Q: The target is a hemerythrin-like domain-containing protein from Bradyrhizobium: MDRAMELRHLAEAEEHISRADRHLSEQEVRVADLELSGHDTSLARALLETFRLALAQHVAHREHILRELGP

The starting binder is a nanobody, numbered sequentially along its chain: EVQLVESGGGLVQPGGSLRLSCAASGFDLDAYQMSWVRQAPGKGLEWVATISYFTGRIDYVDSVKGRFTISRDNAKKSLYLQMNSLRAEDTAVYYCAKFDFGGSKSFSRGQGTLVTVSS

Predicted complex (target, then binder):
């Protein structure tokens, strides 16, 4: 894999992380709003866990790309 | 045990500034997702700003970008929100929120601090 392609993959991973961080923050507030309103939070919490997993996967992917690029 | 105390709200004219503070106790501030949320009269909660626990990234709702700055001081166990160029639509009760989904509650917050932006 050439360096130019790996740098492009890194930029994509950073964008995915940024988007996932925002989705996580928004979903956390959605769960909190439902809880304060006395509504069921089961689906919203399940989605929140999905967003947490996705963020972890994007971070792991970025770390892999960084190891491939080296210093 | 977990306590969050917001302060620094008040009445301010459009274009003005306020600095909100959140004193935290009963937990390590840097071990959790910490956010500012707000509730305008008659509306639900709105996300404002976050320091991500997992990535350390800071993000804001689009309506406050460039005007608000979140920060924290782990030694003082405090979270801050610097609010500049305030607008009438920023009028709300502001809460410091700690998110934790391990129990029956999804988050912890304090009593809130009222920010009123009015001529």
């Amino acid at each position: 894999m050439d360096r130019a392609m790996e740098l492009r993959h890194l930029a994509e991973a950073e964008e995915h992380i940024s988007r996932a961080d925002r989705h996580l923050s928004e979903q956390e507030v959605r769960v909190a709003d439902l809880e304060l309103s006395g509504h069921d939070t089961s689906l919203a919490r399940a989605l929140l866990e999905t967003f947490r997993l996705a963020l972890a996967q994007h971070v792991a992917h970025r770390e892999h790309i960084l190891r491939e690029l080296g210093p | 045990e977990v306590q969050l105390v917001e302060s620094g709200g008040g009445l301010v004219q459009p274009g003005g500034s306020l600095r909100l503070s959140c004193a935290a106790s009963g937990f390590d501030l840097d071990a959790y997702q910490m956010s500012w949320v707000r509730q305008a009269p008659g509306k639900g909660l709105e996300w404002v700003a976050t320091i991500s626990y997992f990535t350390g990234r800071i993000d804001y709702v689009d309506s406050v970008k460039g005007r608000f700055t979140i920060s924290r001081d782990n030694a003082k166990k405090s979270l801050y929100l610097q609010m500049n160029s305030l607008r009438a639509e920023d009028t709300a009760v502001y809460y410091c929120a700690k998110f934790d989904f391990g129990g029956s509650k999804s988050f912890s917050r304090g009593q809130g601090t009222l920010v009123t932006v009015s001529s």

Where does it sit?

A: On a helical surface mixing acidic residues (E14, D21, E28, E35), arginines (R22, R45, R52) and nonpolar patches. The binder's CDR2 lies near target D21 and L55, CDR1 meets E28, and CDR3 reaches A32, E35 and R52. Its framework L45 and W47 also rest on the target. All structures and outcomes here are computed, and none is measured. Each step is compared with the reference, the best design so far.

Q: After T50V and F99N, how well does this binder bind?

A: Far less well, by prediction. In the reference, CDR2's T50 hydrogen-bonds to target S25 and CDR3's F99 lies against target E28. Losing either the hydroxyl or the ring could matter, but the variant has no reliable pose to inspect.

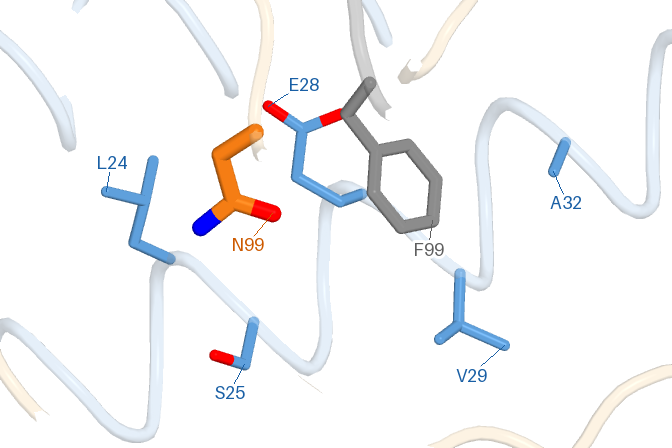
F99N near target E28 and V29, with the old side chain gray, the new one orange and target residues blue. Dashes in these pictures mark polar contacts in a single prediction; the description keeps to bonds found in a majority of the models.

Q: Do G102T and F107L compromise binding relative to the reference?

A: No, they are predicted to roughly match it, so the reference stays. In CDR3, neither residue at 102 makes a lasting contact. Leucine at 107 keeps target A32 but loses L36, while contacts elsewhere are both gained and lost.

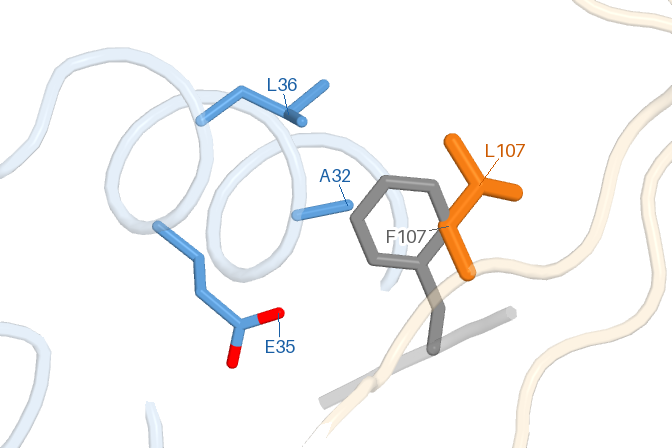
F107L beside target A32, E35 and L36.

Q: Could R57K and F101Y give the binder a tighter hold on the target?

A: No, a looser hold is expected. Lysine touches target E14 and S18 without arginine's salt bridge to E14, and the ring at 101 moves from target R52 to L24 and L55. The pose shifts, and binder Q33 loses target E28, so the cause is hard to place.

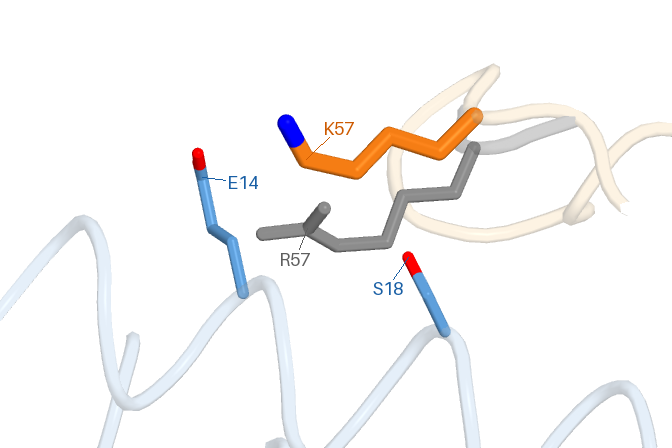
R57K near target E14 and S18, with the old binder laid onto the new pose.

Q: How does the binder fare after S52Y and R57Q?

A: It is predicted to bind much less well. These CDR2 positions originally hydrogen-bond to target D21 and pair with target E14. Tyrosine may crowd serine's space and glutamine lacks the charge, though the new placement is too uncertain to tell.

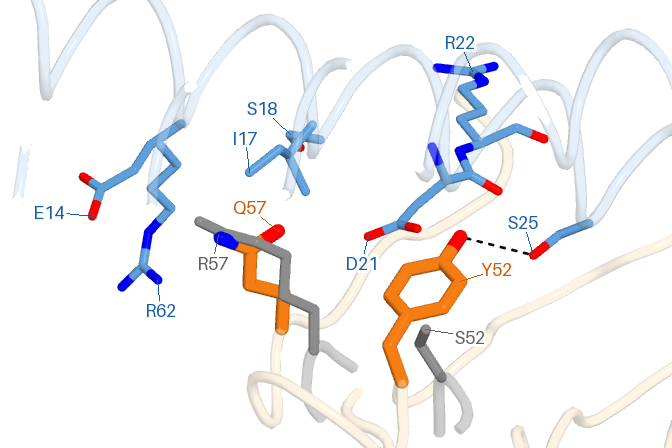
R57Q and S52Y near target E14, D21 and S25.

Q: Do S104R and F107V compromise binding?

A: Yes, computed binding is worse, with no dependable pose. In the reference, the backbone at 104 bonds to target R45 and F107 covers target A32 and L36. Arginine might repel R45, and valine may be too short for that patch.

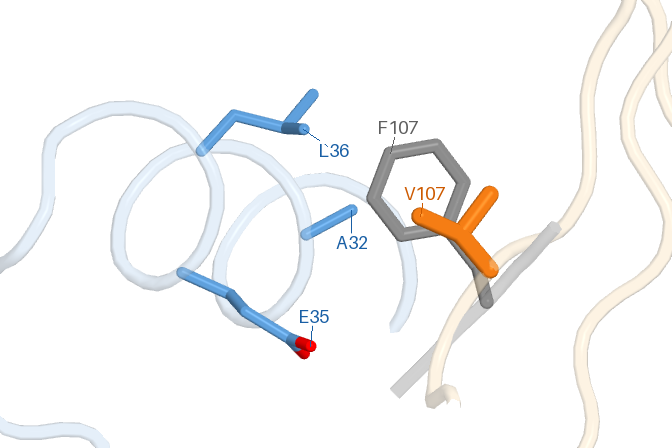
F107V beside target A32, E35 and L36.

Q: Could S104E tighten the hold?

A: Yes, the modelled hold is tighter, and this becomes the reference. Both residues make the same backbone hydrogen bond to target R45, so contacts don't explain the gain. A negative charge near that arginine may help at longer range.

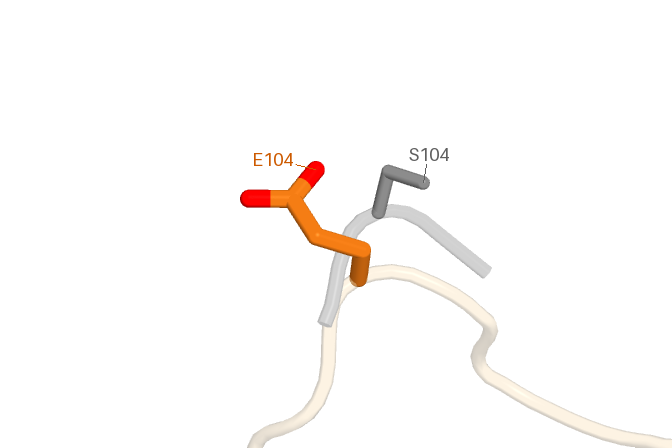
S104E, with no target residue close enough to be drawn.

Q: How well does it bind after Q33A and E104S?

A: Far less well, the prediction says. Alanine loses glutamine's hydrogen bond and packing with target E28, and the restored serine here has no stable contact with target R45. Binder R57 also loses its salt bridge. Since the last gain is undone too, Q33A cannot take all the blame.

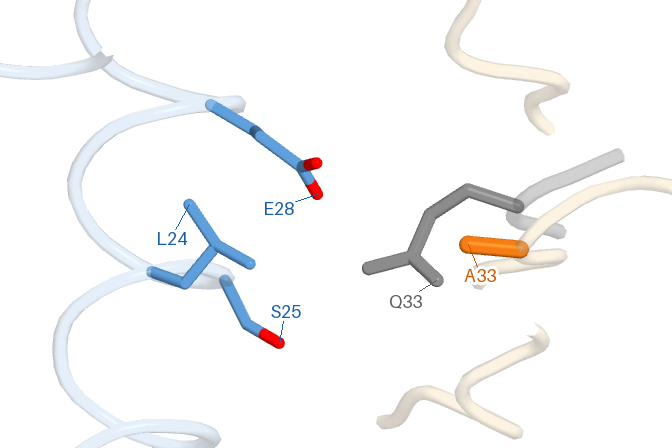
Q33A near target L24, S25 and E28.

Q: Do S106Y and F107W compromise binding?

A: No, they are a predicted improvement, and both carry forward. Position 106 trades a hydrogen bond to target E35 for one to the backbone of E28, and its ring spreads across target E28, V31, A32, R45 and L48. W107 keeps target A32, gives up L36 and bonds to E35. The pair plausibly buries more surface while still giving E35 a partner.

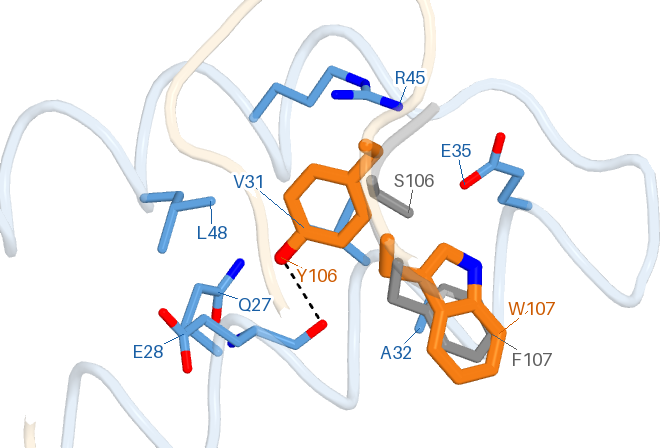
S106Y and F107W among target E28, V31, A32, E35, R45 and L48.

Q: Could F54V and R57M give a tighter hold?

A: No, the computed hold is looser. Valine retains target L55 but no longer reaches L24. Methionine leans on target I17 in place of the salt bridge to E14. Lost reach and lost charge may both contribute.

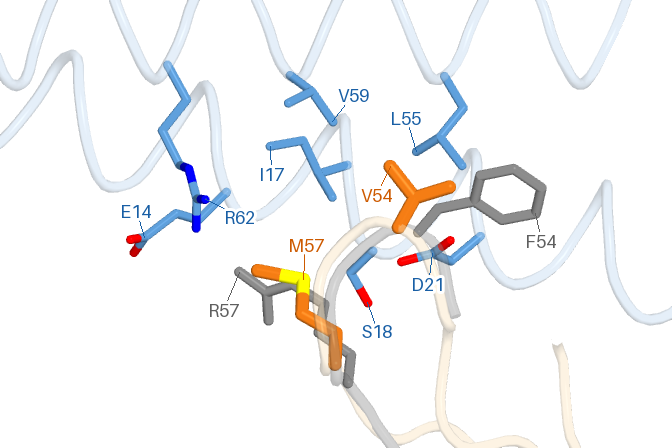
R57M and F54V near target E14, I17 and L55.

Q: What happens to binding after T50K and Y106D?

A: It is expected to fall sharply. Lysine keeps the bond to target S25 and adds a salt bridge to D21, while aspartate pairs with target R45. But aspartate also sits near the negative target E35 and forfeits tyrosine's broad packing. New salt bridges apparently need not repay what a change removes.

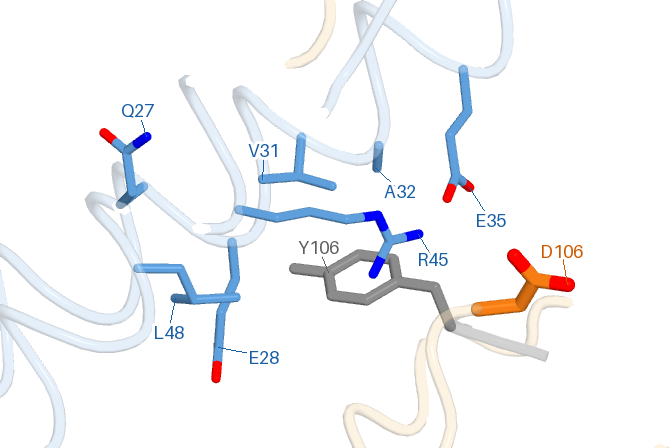
Y106D near target V31, A32, E35 and R45.

Q: Do F54Y and Y106L compromise binding?

A: No, predicted binding improves, making this the reference. Y54 keeps target L24 and L55 and adds a hydrogen bond to R52, which its hydroxyl makes possible. L106 covers less than tyrosine, just target V31 and A32, but suits that nonpolar pair. Binder E104's backbone also regains target R45. Neither change can be credited alone.

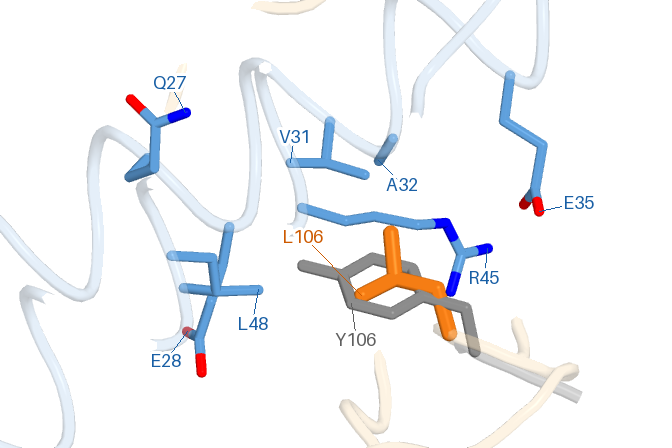
Y106L beside target E28, V31, A32 and L48.

Q: Could Y54R and F99Y tighten the hold?

A: No, a far looser hold is predicted, and no trustworthy pose emerges. Arginine would replace the ring on target L24 and L55 with a positive charge near R52. F99 lies against target E28 and V29, where an added hydroxyl may not fit.

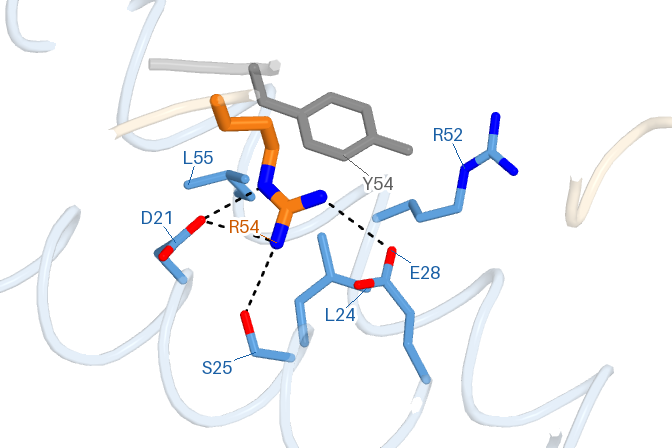
Y54R near target L24, R52 and L55.

Q: After Q33D and Y54F, how well does it bind?

A: Much less well, as modelled. Aspartate still touches target E28, but like charges now meet where there was a hydrogen bond. Phenylalanine keeps target L55 and adds A56, losing L24 and R52. Earlier references carry F54, so repulsion at 33 seems the likelier main cause.

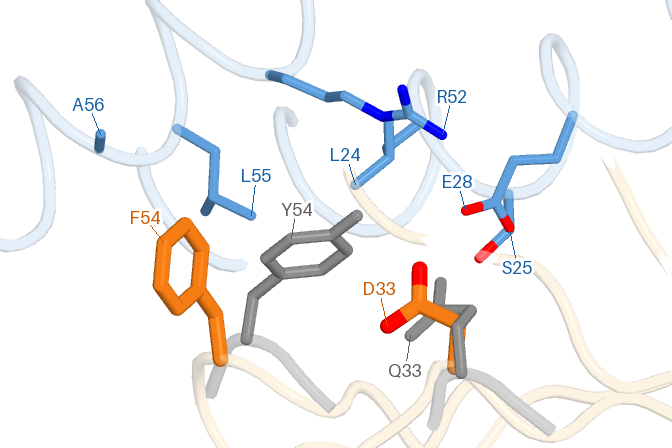
Y54F and Q33D near target E28, R52 and L55.

Q: Do G102T and L106S compromise binding?

A: Yes, severely, in the prediction. Glycine only grazes target R52, and threonine finds no lasting partner. Serine bonds to target E35 but leaves V31 and A32, and binder S52 loses target D21. G102T appeared earlier in a roughly neutral pair, which points tentatively to the missing leucine.

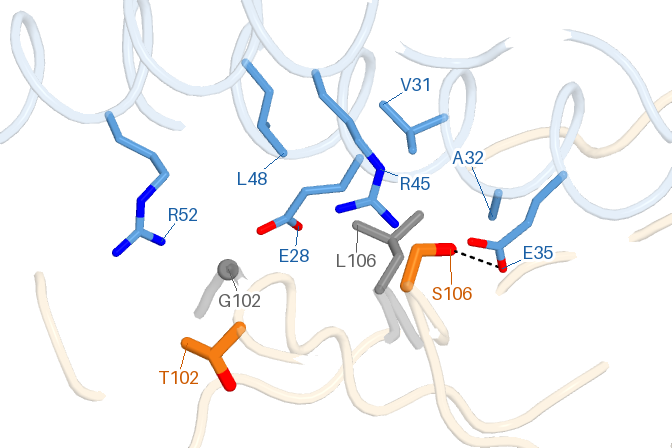
L106S and G102T near target V31, A32, E35 and R52.

Q: Could Q33E and R57D give a tighter hold?

A: No, the expected hold is much looser. Glutamate bonds to target S25 but puts its charge beside E28, glutamine's former partner. Aspartate loses both target E14 and S18. Each change brings an acid toward an acidic region, a likely source of repulsion.

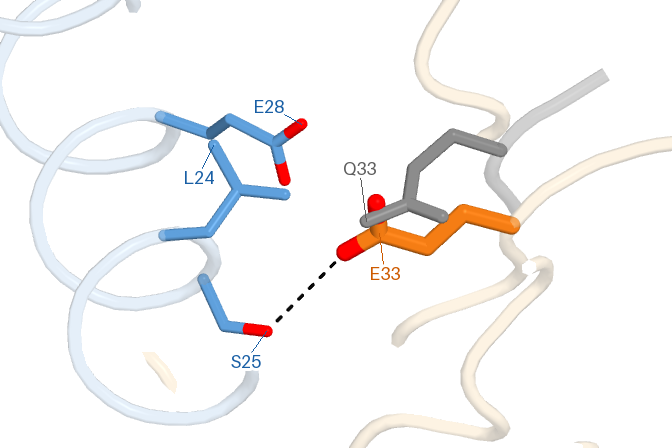
Q33E near target S25 and E28.

Q: How well does it bind with S52Y and L106W?

A: Far less well, by computation. Tyrosine bonds to target S25 and the backbone of D21, serine's old partner. Tryptophan extends leucine's coverage to target E35 and R45. Yet binder Q33, V37 and Y54 lose packing on target E28, V29 and L24, respectively, suggesting that the bulk disturbs the wider fit.

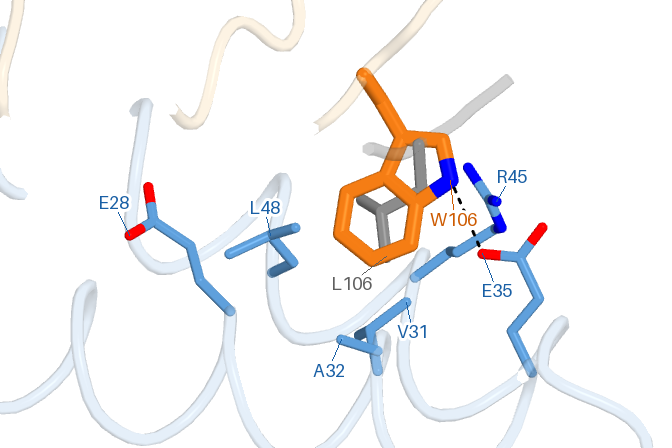
L106W beside target V31, A32, E35 and R45.

Q: Does F101E compromise binding?

A: No, predicted binding is about the same, and the reference stays. A backbone hydrogen bond to target R52 gives way to packing and a salt bridge with it. The cost of drawing charges out of water may cancel their attraction.

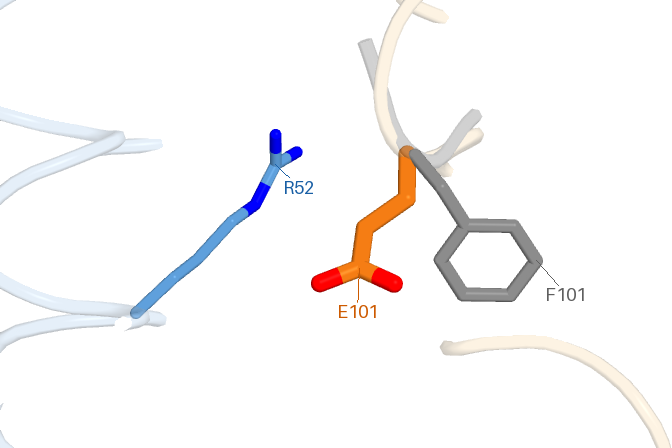
F101E beside target R52.

Q: Could F99D and W107L tighten the hold?

A: No, the modelled hold is far looser, with no settled pose. Aspartate would put an acid where the ring meets target E28 and V29, and leucine cannot supply tryptophan's hydrogen bond to target E35. Either could contribute.

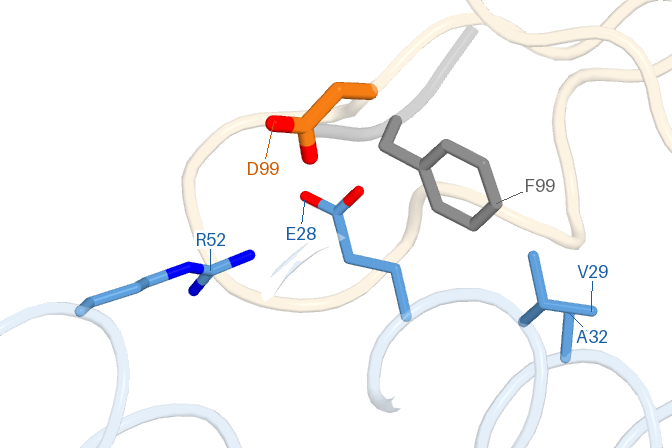
F99D near target E28 and V29, with the variant laid onto the earlier design's pose.

Q: Which design comes out best overall?

A: The one carrying F54Y, S104E, S106L and F107W. It is predicted to bind far better than the start, with a confidently modelled interface: EVQLVESGGGLVQPGGSLRLSCAASGFDLDAYQMSWVRQAPGKGLEWVATISYYTGRIDYVDSVKGRFTISRDNAKKSLYLQMNSLRAEDTAVYYCAKFDFGGEKLWSRGQGTLVTVSS

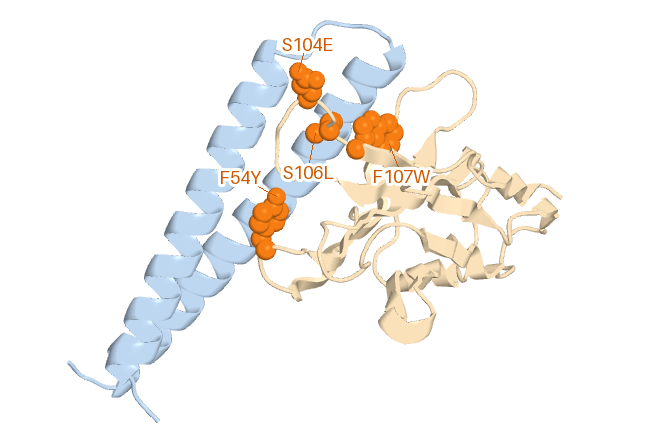
The final complex, with the target pale blue, the binder pale orange and side chains that differ from the start as orange spheres.

Q: What does this target want from a binder?

A: The predictions favor nonpolar coverage with well-placed hydrogen bonds, though most changes come in pairs, so individual roles are inferred. In CDR3, they favor leucine at 106 on target V31 and A32, tryptophan at 107 bonding to target E35, and phenylalanine at 99 against target E28 and V29. Glutamate at 104, near target R45, is the only gain shown by itself, while 101 accepts either phenylalanine or glutamate.

In the other loops, they favor glutamine at 33 for target E28, small hydroxyl side chains at 50 and 52 for target S25 and D21, tyrosine at 54 for target L24, L55 and R52, and arginine at 57 for target E14. Binder L45, W47, T55 and D62 also carry the interface, but no step tests them.

The predictions disfavor acids at 33, 57, 99 or 106, all near target acids, and arginine at 54 or 104, near target arginines. They also argue against small polar residues at 106, and against added bulk, especially at 52, that gains local contacts at the expense of the surrounding fit.